# Mutating a minibinder against a gene transfer agent family protein

The target is a gene transfer agent family protein from Robiginitomaculum sp.

Target sequence: MNGYQKGDVAIKIEGRNYRLRLTLGSLAEIEERLDVKGPLALAEKIRSFGAKNRSNSEALTLLECLMCVAGHKGDVSVPHMVRRAKPMDYMPAIATLFEETFS

Starting minibinder: MRLKEILIRRFSKVAKERLSGHSPKLQRNMIEAFVEELEAAGDNKEKIIEIYEFYIKILERLP

All structures and binding effects described here are computed, and none has been checked by experiment.

## Design 1: L to Y at position 26

The binder's L26, in helix 2, rests against target L24. What happens when a larger, aromatic tyrosine takes its place?

Prediction: Binding is improved, and this design becomes the parent for further mutations. Y26 lies against target A28 instead of L24. The longer side chain probably covers a part of the target helix that leucine leaves open.

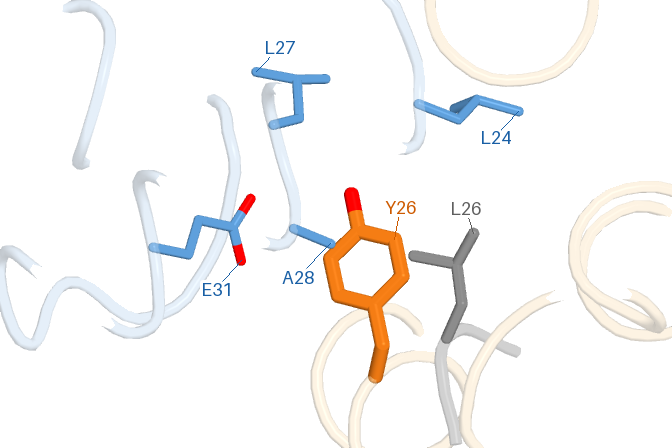
L to Y at position 26 near target L24, L27, A28 and E31, with the old side chain gray, the new one orange and target residues blue. These views use one predicted model apiece and draw its polar contacts as dashes; the discussion ignores those that don't recur across predictions.

## Design 2: H to F at position 22

H22, in the loop between the binder's first two helices, also touches target L24. How does a nonpolar ring compare?

Prediction: Binding is essentially unchanged, so the parent stays. F22 meets target L24, G25 and A28, and binder Y26 gains contact with target E31, but the broader coverage brings no clear benefit.

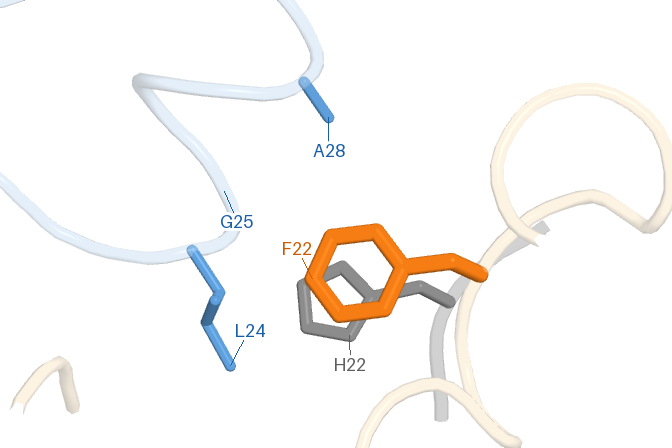
H to F at position 22, beside target L24, G25 and A28.

## Design 3: H to T at position 22 and F to L at position 54

Binder H22 contacts target L24, while F54 in helix 3 sits against target P39, L40 and F102. What if both side chains shrink?

Prediction: Affinity falls, and neither mutation is kept. T22 has no lasting contact with the target, and L54 retains L40 and F102 but loses P39. Binder L62 also loses target L27, although Y26 gains a hydrogen bond to target E31. Reduced nonpolar coverage is a plausible cause, but the effects of the two mutations cannot be separated.

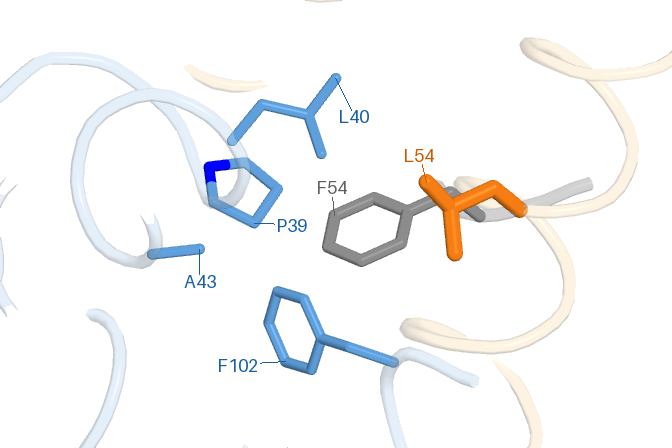
F to L at position 54, with target P39, L40, A43 and F102.

## Design 4: N to S at position 29

N29 in the binder's helix 2 only grazes target K37. Does a shorter polar residue make a difference?

Prediction: Affinity stays about level, and N29 remains. Serine is just as marginal a neighbor of K37, which suggests that neither residue contributes much.

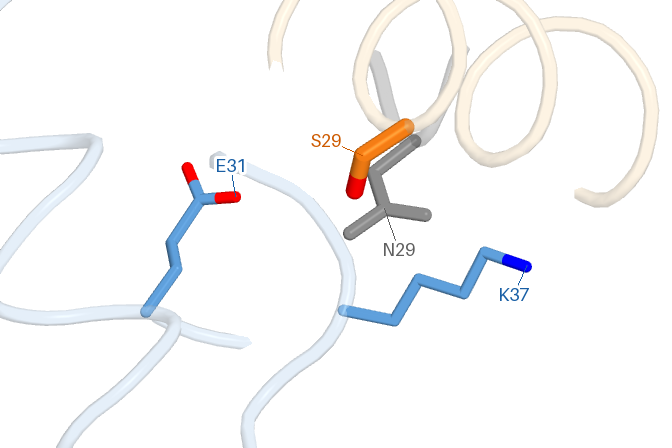
N to S at position 29, near target E31 and K37.

## Design 5: P to W at position 63

The binder ends in P63, which nestles against target T23 and forms a backbone-to-backbone hydrogen bond with target L24. How does tryptophan fare here?

Prediction: Binding is much weaker, and the parent is retained. W63 keeps the hydrogen bond but loses the contact with T23. Proline's compact ring may fit this spot, and restrain the end of the chain, in a way that a bulky aromatic cannot.

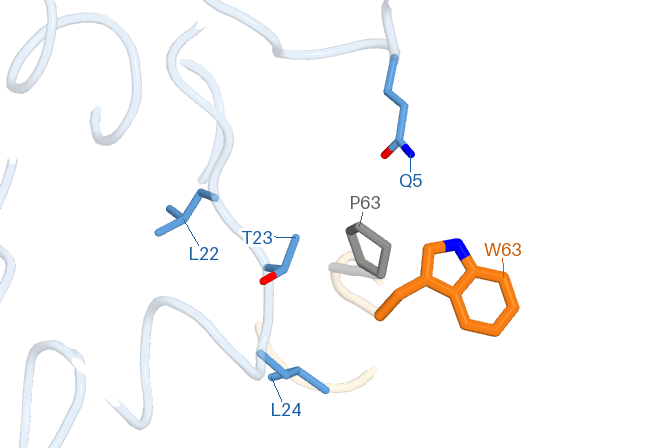
P to W at position 63, with target Q5, L22, T23 and L24.

## Design 6: P to F at position 63

Phenylalanine is a smaller aromatic than tryptophan. What does it do in place of binder P63, the partner of target T23 and L24?

Prediction: Affinity again drops sharply, so proline stays. The backbone bond survives and the T23 contact disappears, as with tryptophan. New contacts from binder F54 to target A43 and from binder K57 to target F102 do not compensate. Both results point to the fit or rigidity of proline.

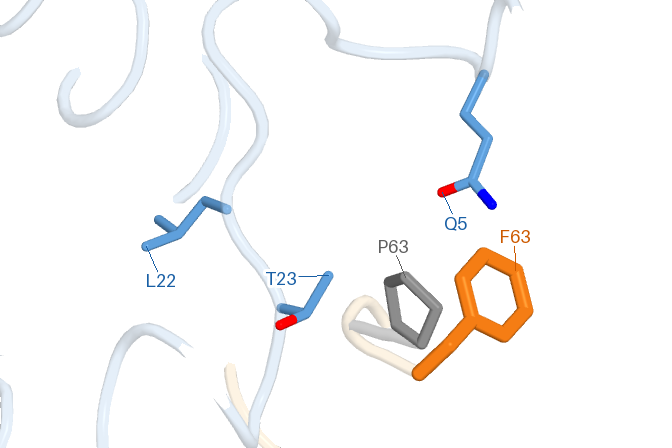
P to F at position 63, with target Q5, L22 and T23.

## Design 7: E to Y at position 37

The binder's E37, in helix 2, lies against target L40. What follows from giving that leucine an aromatic neighbor?

Prediction: This is expected to be a far weaker binder, and it is set aside. Y37 still touches L40, while binder L62 loses target L27. These small differences do not explain so large a drop.

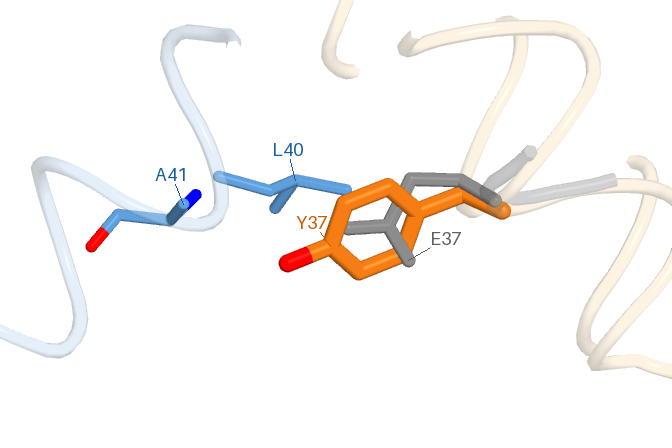
E to Y at position 37, next to target L40 and A41.

## Design 8: H to L at position 22

In the parent, binder position 22 still holds the histidine that touches target L24. What does a branched, aliphatic side chain do here?

Prediction: Affinity rises, making this the new parent. Binder L22 contacts target L24 and G25. Binder R18 also reaches target L24, and Y26 now touches target E31 and hydrogen-bonds to it. That bond also appears in design 3, so it is no guarantee of a gain. Since phenylalanine makes no clear difference here, leucine's shape probably matters along with its nonpolar character.

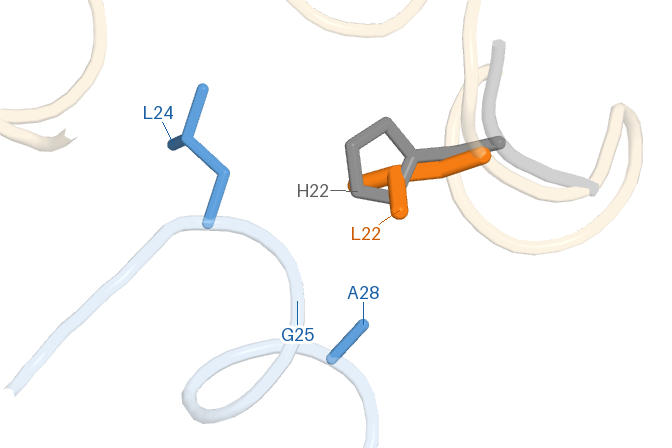
H to L at position 22, beside target L24, G25 and A28.

## Design 9: K to R at position 57

K57, in the binder's helix 3, brushes target F102 and S103. Arginine keeps the charge and offers more hydrogen-bond donors, so how does it compare?

Prediction: Binding is reduced, and K57 is kept. R57 touches target S103 and hydrogen-bonds to its backbone, while binder R61 adds a bond to the backbone of target E100. The contacts alone would suggest a gain and leave the loss unexplained.

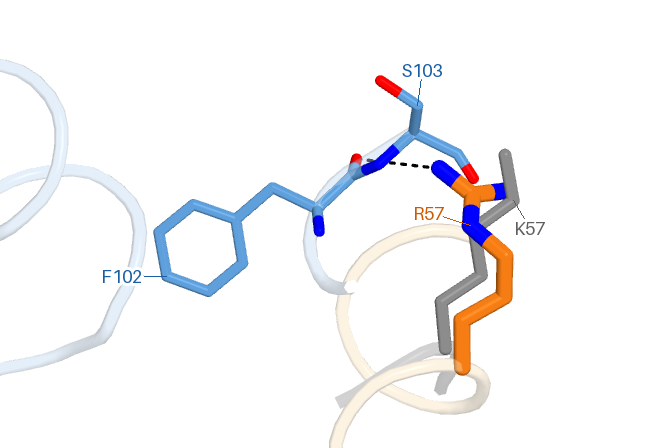
K to R at position 57, by target F102 and S103.

## Design 10: L to R at position 59

Binder L59, in helix 3, makes only glancing contact with target L24. What is the effect of a positive charge here?

Prediction: Affinity falls steeply, and the mutation is dropped. The model no longer places the binder reliably, so new contacts cannot be read. Leucine may support the binder's own fold, or a charge may be costly so near the nonpolar L24.

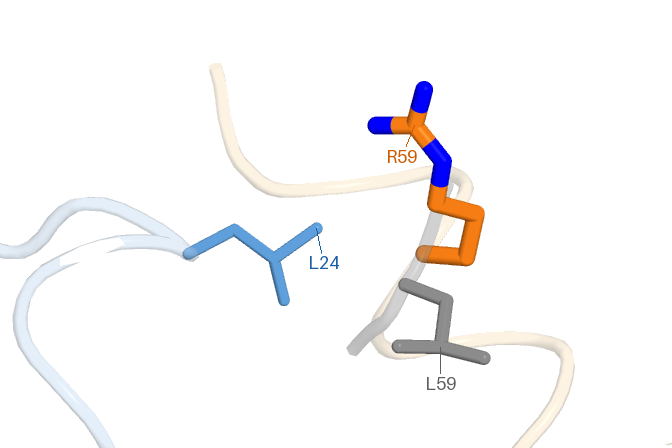
L to R at position 59, near target L24.

## Design 11: Y to W at position 26

Binder Y26 now lies against target A28 and E31 and hydrogen-bonds to E31. What comes of a still larger ring?

Prediction: Binding is weaker, so tyrosine stays. W26 preserves those interactions and adds target L27, but binder L22 loses target G25. The extra bulk may disturb the neighboring loop. With leucine also less favorable, tyrosine seems the best fit of the three.

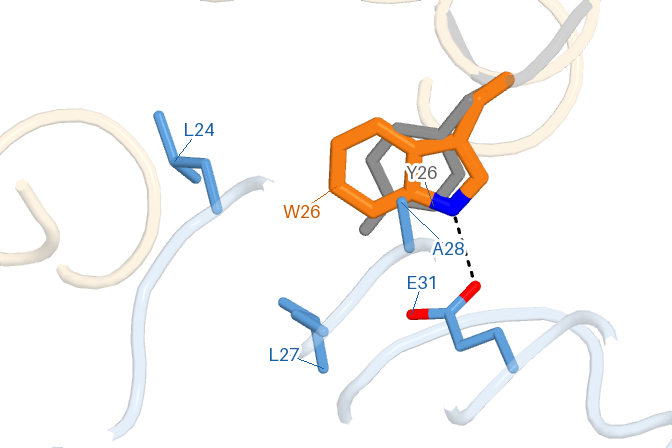
Y to W at position 26, with target L24, L27, A28 and E31.

## Design 12: R to H at position 61

R61, at the end of the binder's helix 3, hydrogen-bonds to the backbone of target T101 and S103. What happens with the shorter histidine?

Prediction: Binding is about the same, and the parent is unchanged. H61 makes no persistent target contact, but binder K57 picks up a bond to the S103 backbone. Either the arginine's bonds are worth little or its neighbor makes up for them.

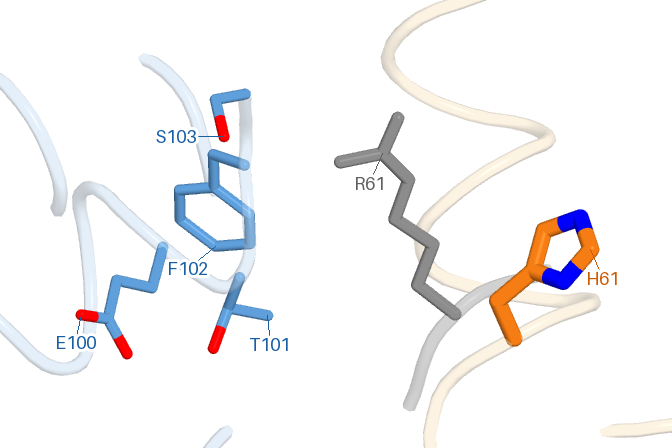
R to H at position 61, alongside target E100, T101, F102 and S103.

## Design 13: S to E at position 12 and I to V at position 58

Binder S12, in helix 1, has no regular contact with the target, whereas I58 in helix 3 presses against target P39 and F102. How do an added charge and a slightly smaller side chain work together?

Prediction: The pair is expected to enhance affinity, and both mutations pass into the new parent. E12 stays clear of the target, V58 keeps P39 and F102, and binder R18 loses target L24. The contacts do not account for the gain. Valine might fit more comfortably, or glutamate might stabilize helix 1, but neither is tested alone.

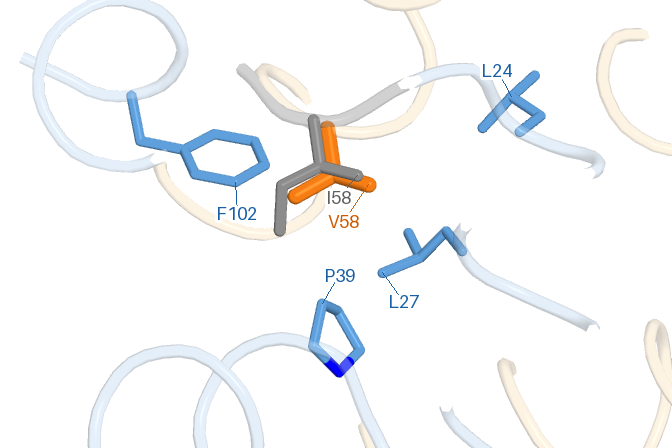
I to V at position 58, among target L24, L27, P39 and F102.

## Design 14: E to P at position 32 and Y to A at position 55

Binder E32, in helix 2, forms a salt bridge with target K37, and Y55 in helix 3 covers target P39 and L40. What results from proline and alanine at these sites?

Prediction: Binding is greatly reduced, and both mutations are discarded. No dependable binding arrangement emerges. Proline removes the charge and tends to disrupt a helix, while alanine removes a broad packing surface. Either change, or both, could be responsible.

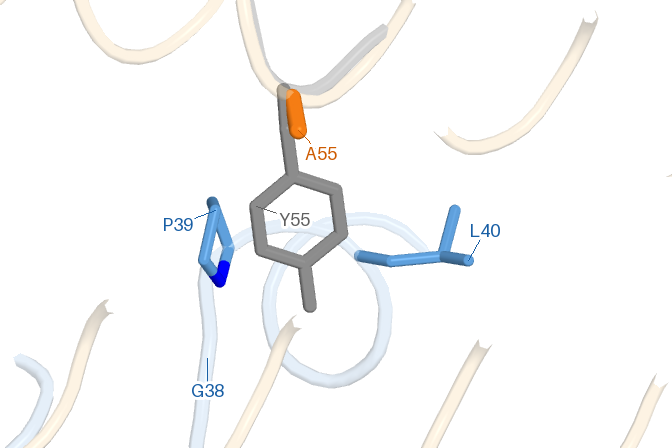
Y to A at position 55, with the variant laid onto the parent's pose near target G38, P39 and L40.

## Design 15: E to N at position 60

E60 belongs to the binder's helix 3 but does not consistently touch the target. Does removing its charge matter?

Prediction: Affinity hardly moves, and E60 stays. N60 likewise makes no lasting contact. Binder K57 loses the hydrogen bond it has in this parent to the backbone of target F102, at little apparent cost.

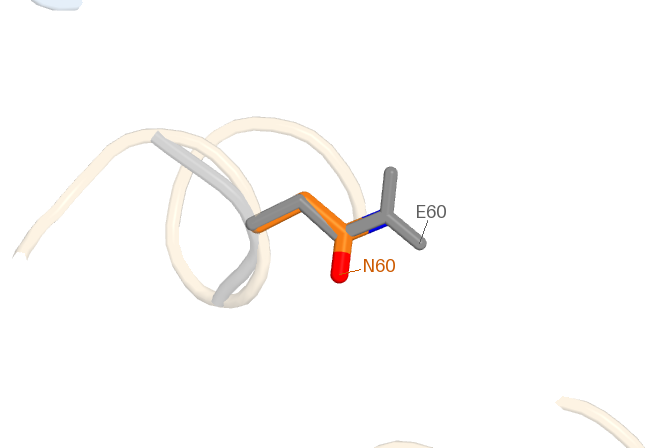
E to N at position 60, with no target residue close enough to be drawn.

## Design 16: Y to Q at position 55 and L to K at position 62

Binder Y55 lies over target P39 and L40, and L62, in the binder's tail, fits among target L22, T23, L24 and T101. How do polar side chains behave in these places?

Prediction: The result is expected to be a much weaker binder, so the parent stands. Its position on the target becomes uncertain. Glutamine and lysine are probably poor matches for these largely nonpolar surfaces. This design and design 14 both remove Y55, but each carries a second mutation, so neither isolates the tyrosine's role.

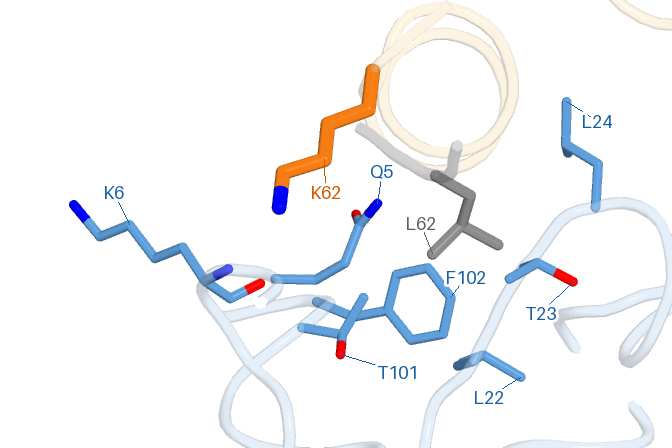
L to K at position 62, with the variant laid onto the parent's pose near target L22, T23, L24 and T101.

## Design 17: K to F at position 57

In this parent, binder K57 touches target F102 and hydrogen-bonds to its backbone. What if it offers F102 an aromatic ring instead?

Prediction: The mutation is expected to reduce affinity and is not kept. F57 contacts target T101 and F102 but cannot make the side-chain hydrogen bond. Binder L62 trades target L22 and T101 for L27. Since arginine also does worse, this edge may suit a slender side chain better than one with a broad, flat end.

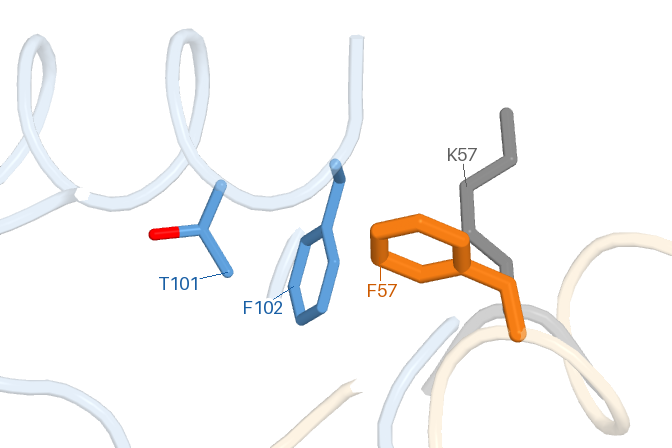
K to F at position 57, by target T101 and F102.

## Design 18: R to K at position 61

Binder R61 still donates hydrogen bonds to the backbone of target T101 and S103. How does lysine handle that role?

Prediction: Binding is effectively unchanged, and arginine remains. K61 bonds to the backbone of target E100 and T101 and rests against T101. Together with the histidine result, this suggests that no particular pattern of hydrogen bonds is required here.

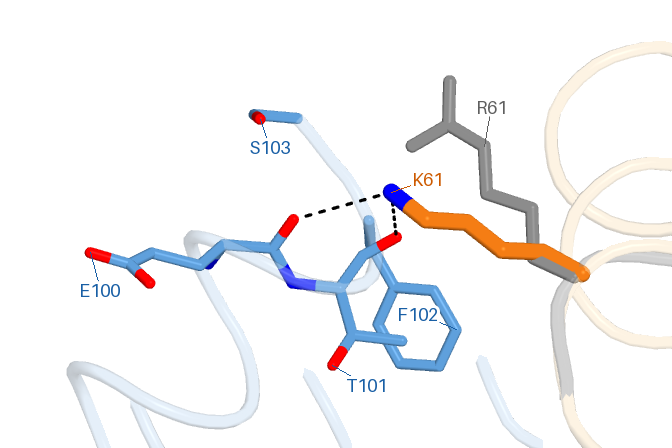
R to K at position 61, alongside target E100, T101, F102 and S103.

## Design 19: V to M at position 58

Binder V58 sits against target P39 and F102. What does the longer, more flexible methionine do in that space?

Prediction: Affinity falls, and valine is retained. M58 keeps both contacts and reaches target L27, while binder K57 loses its bond to the F102 backbone. A site that accommodates isoleucine and valine may prefer their compact, branched shapes.

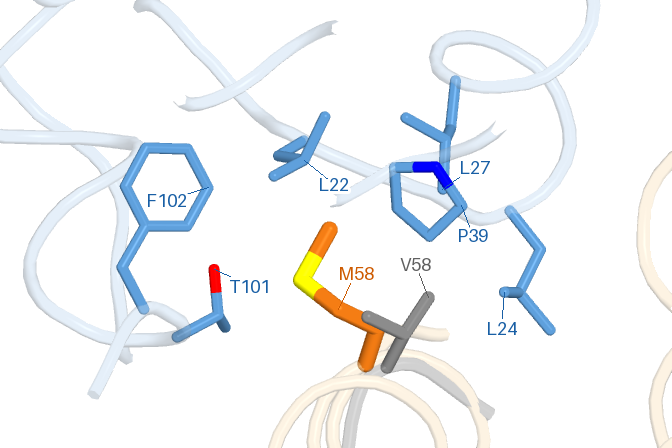
V to M at position 58, among target L24, L27, P39 and F102.

## The best design and what the target wants

Design 13 is the best overall, with predicted binding far stronger than at the start. It carries S to E at position 12, H to L at position 22, L to Y at position 26 and I to V at position 58.

Final sequence: MRLKEILIRRFEKVAKERLSGLSPKYQRNMIEAFVEELEAAGDNKEKIIEIYEFYIKVLERLP

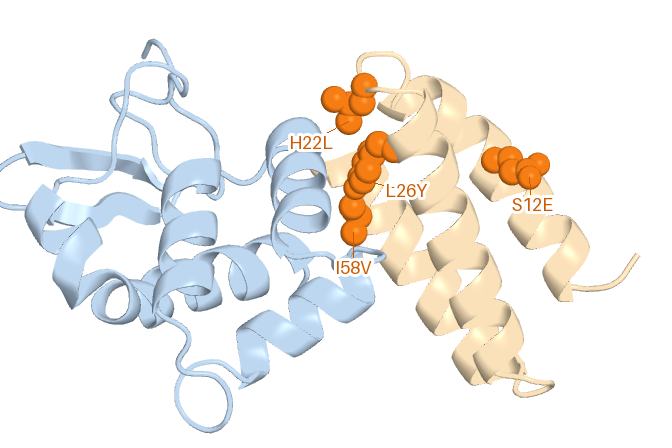
The whole final complex, with the target pale blue, the binder pale orange and side chains that differ from the start shown as orange spheres.

The predictions favor well-fitted nonpolar side chains around target L24. Binder L19, L22 and L62 all contact it, and leucine is the preferred residue among those tried at position 22. Nearby, tyrosine at binder position 26 covers target A28 and hydrogen-bonds to E31. Proline at binder position 63 fits against target T23, and both aromatic replacements carry a large predicted cost.

A second nonpolar patch, target P39, L40 and F102, is covered by binder M30, F54, Y55 and V58. The predictions favor a compact, branched residue at 58. They also support keeping the rings at 54 and 55 and the leucine at 62, although these are changed only in paired mutations.

At the edges, binder E32 and E36 form salt bridges with target K37. The predictions favor glutamate over tyrosine at binder position 37 and lysine over arginine or phenylalanine at 57, while positions 29, 60 and 61 tolerate the polar substitutions tried. They argue against arginine at binder position 59, despite that position's slight contact with the target, and against adding bulk merely to touch more target residues.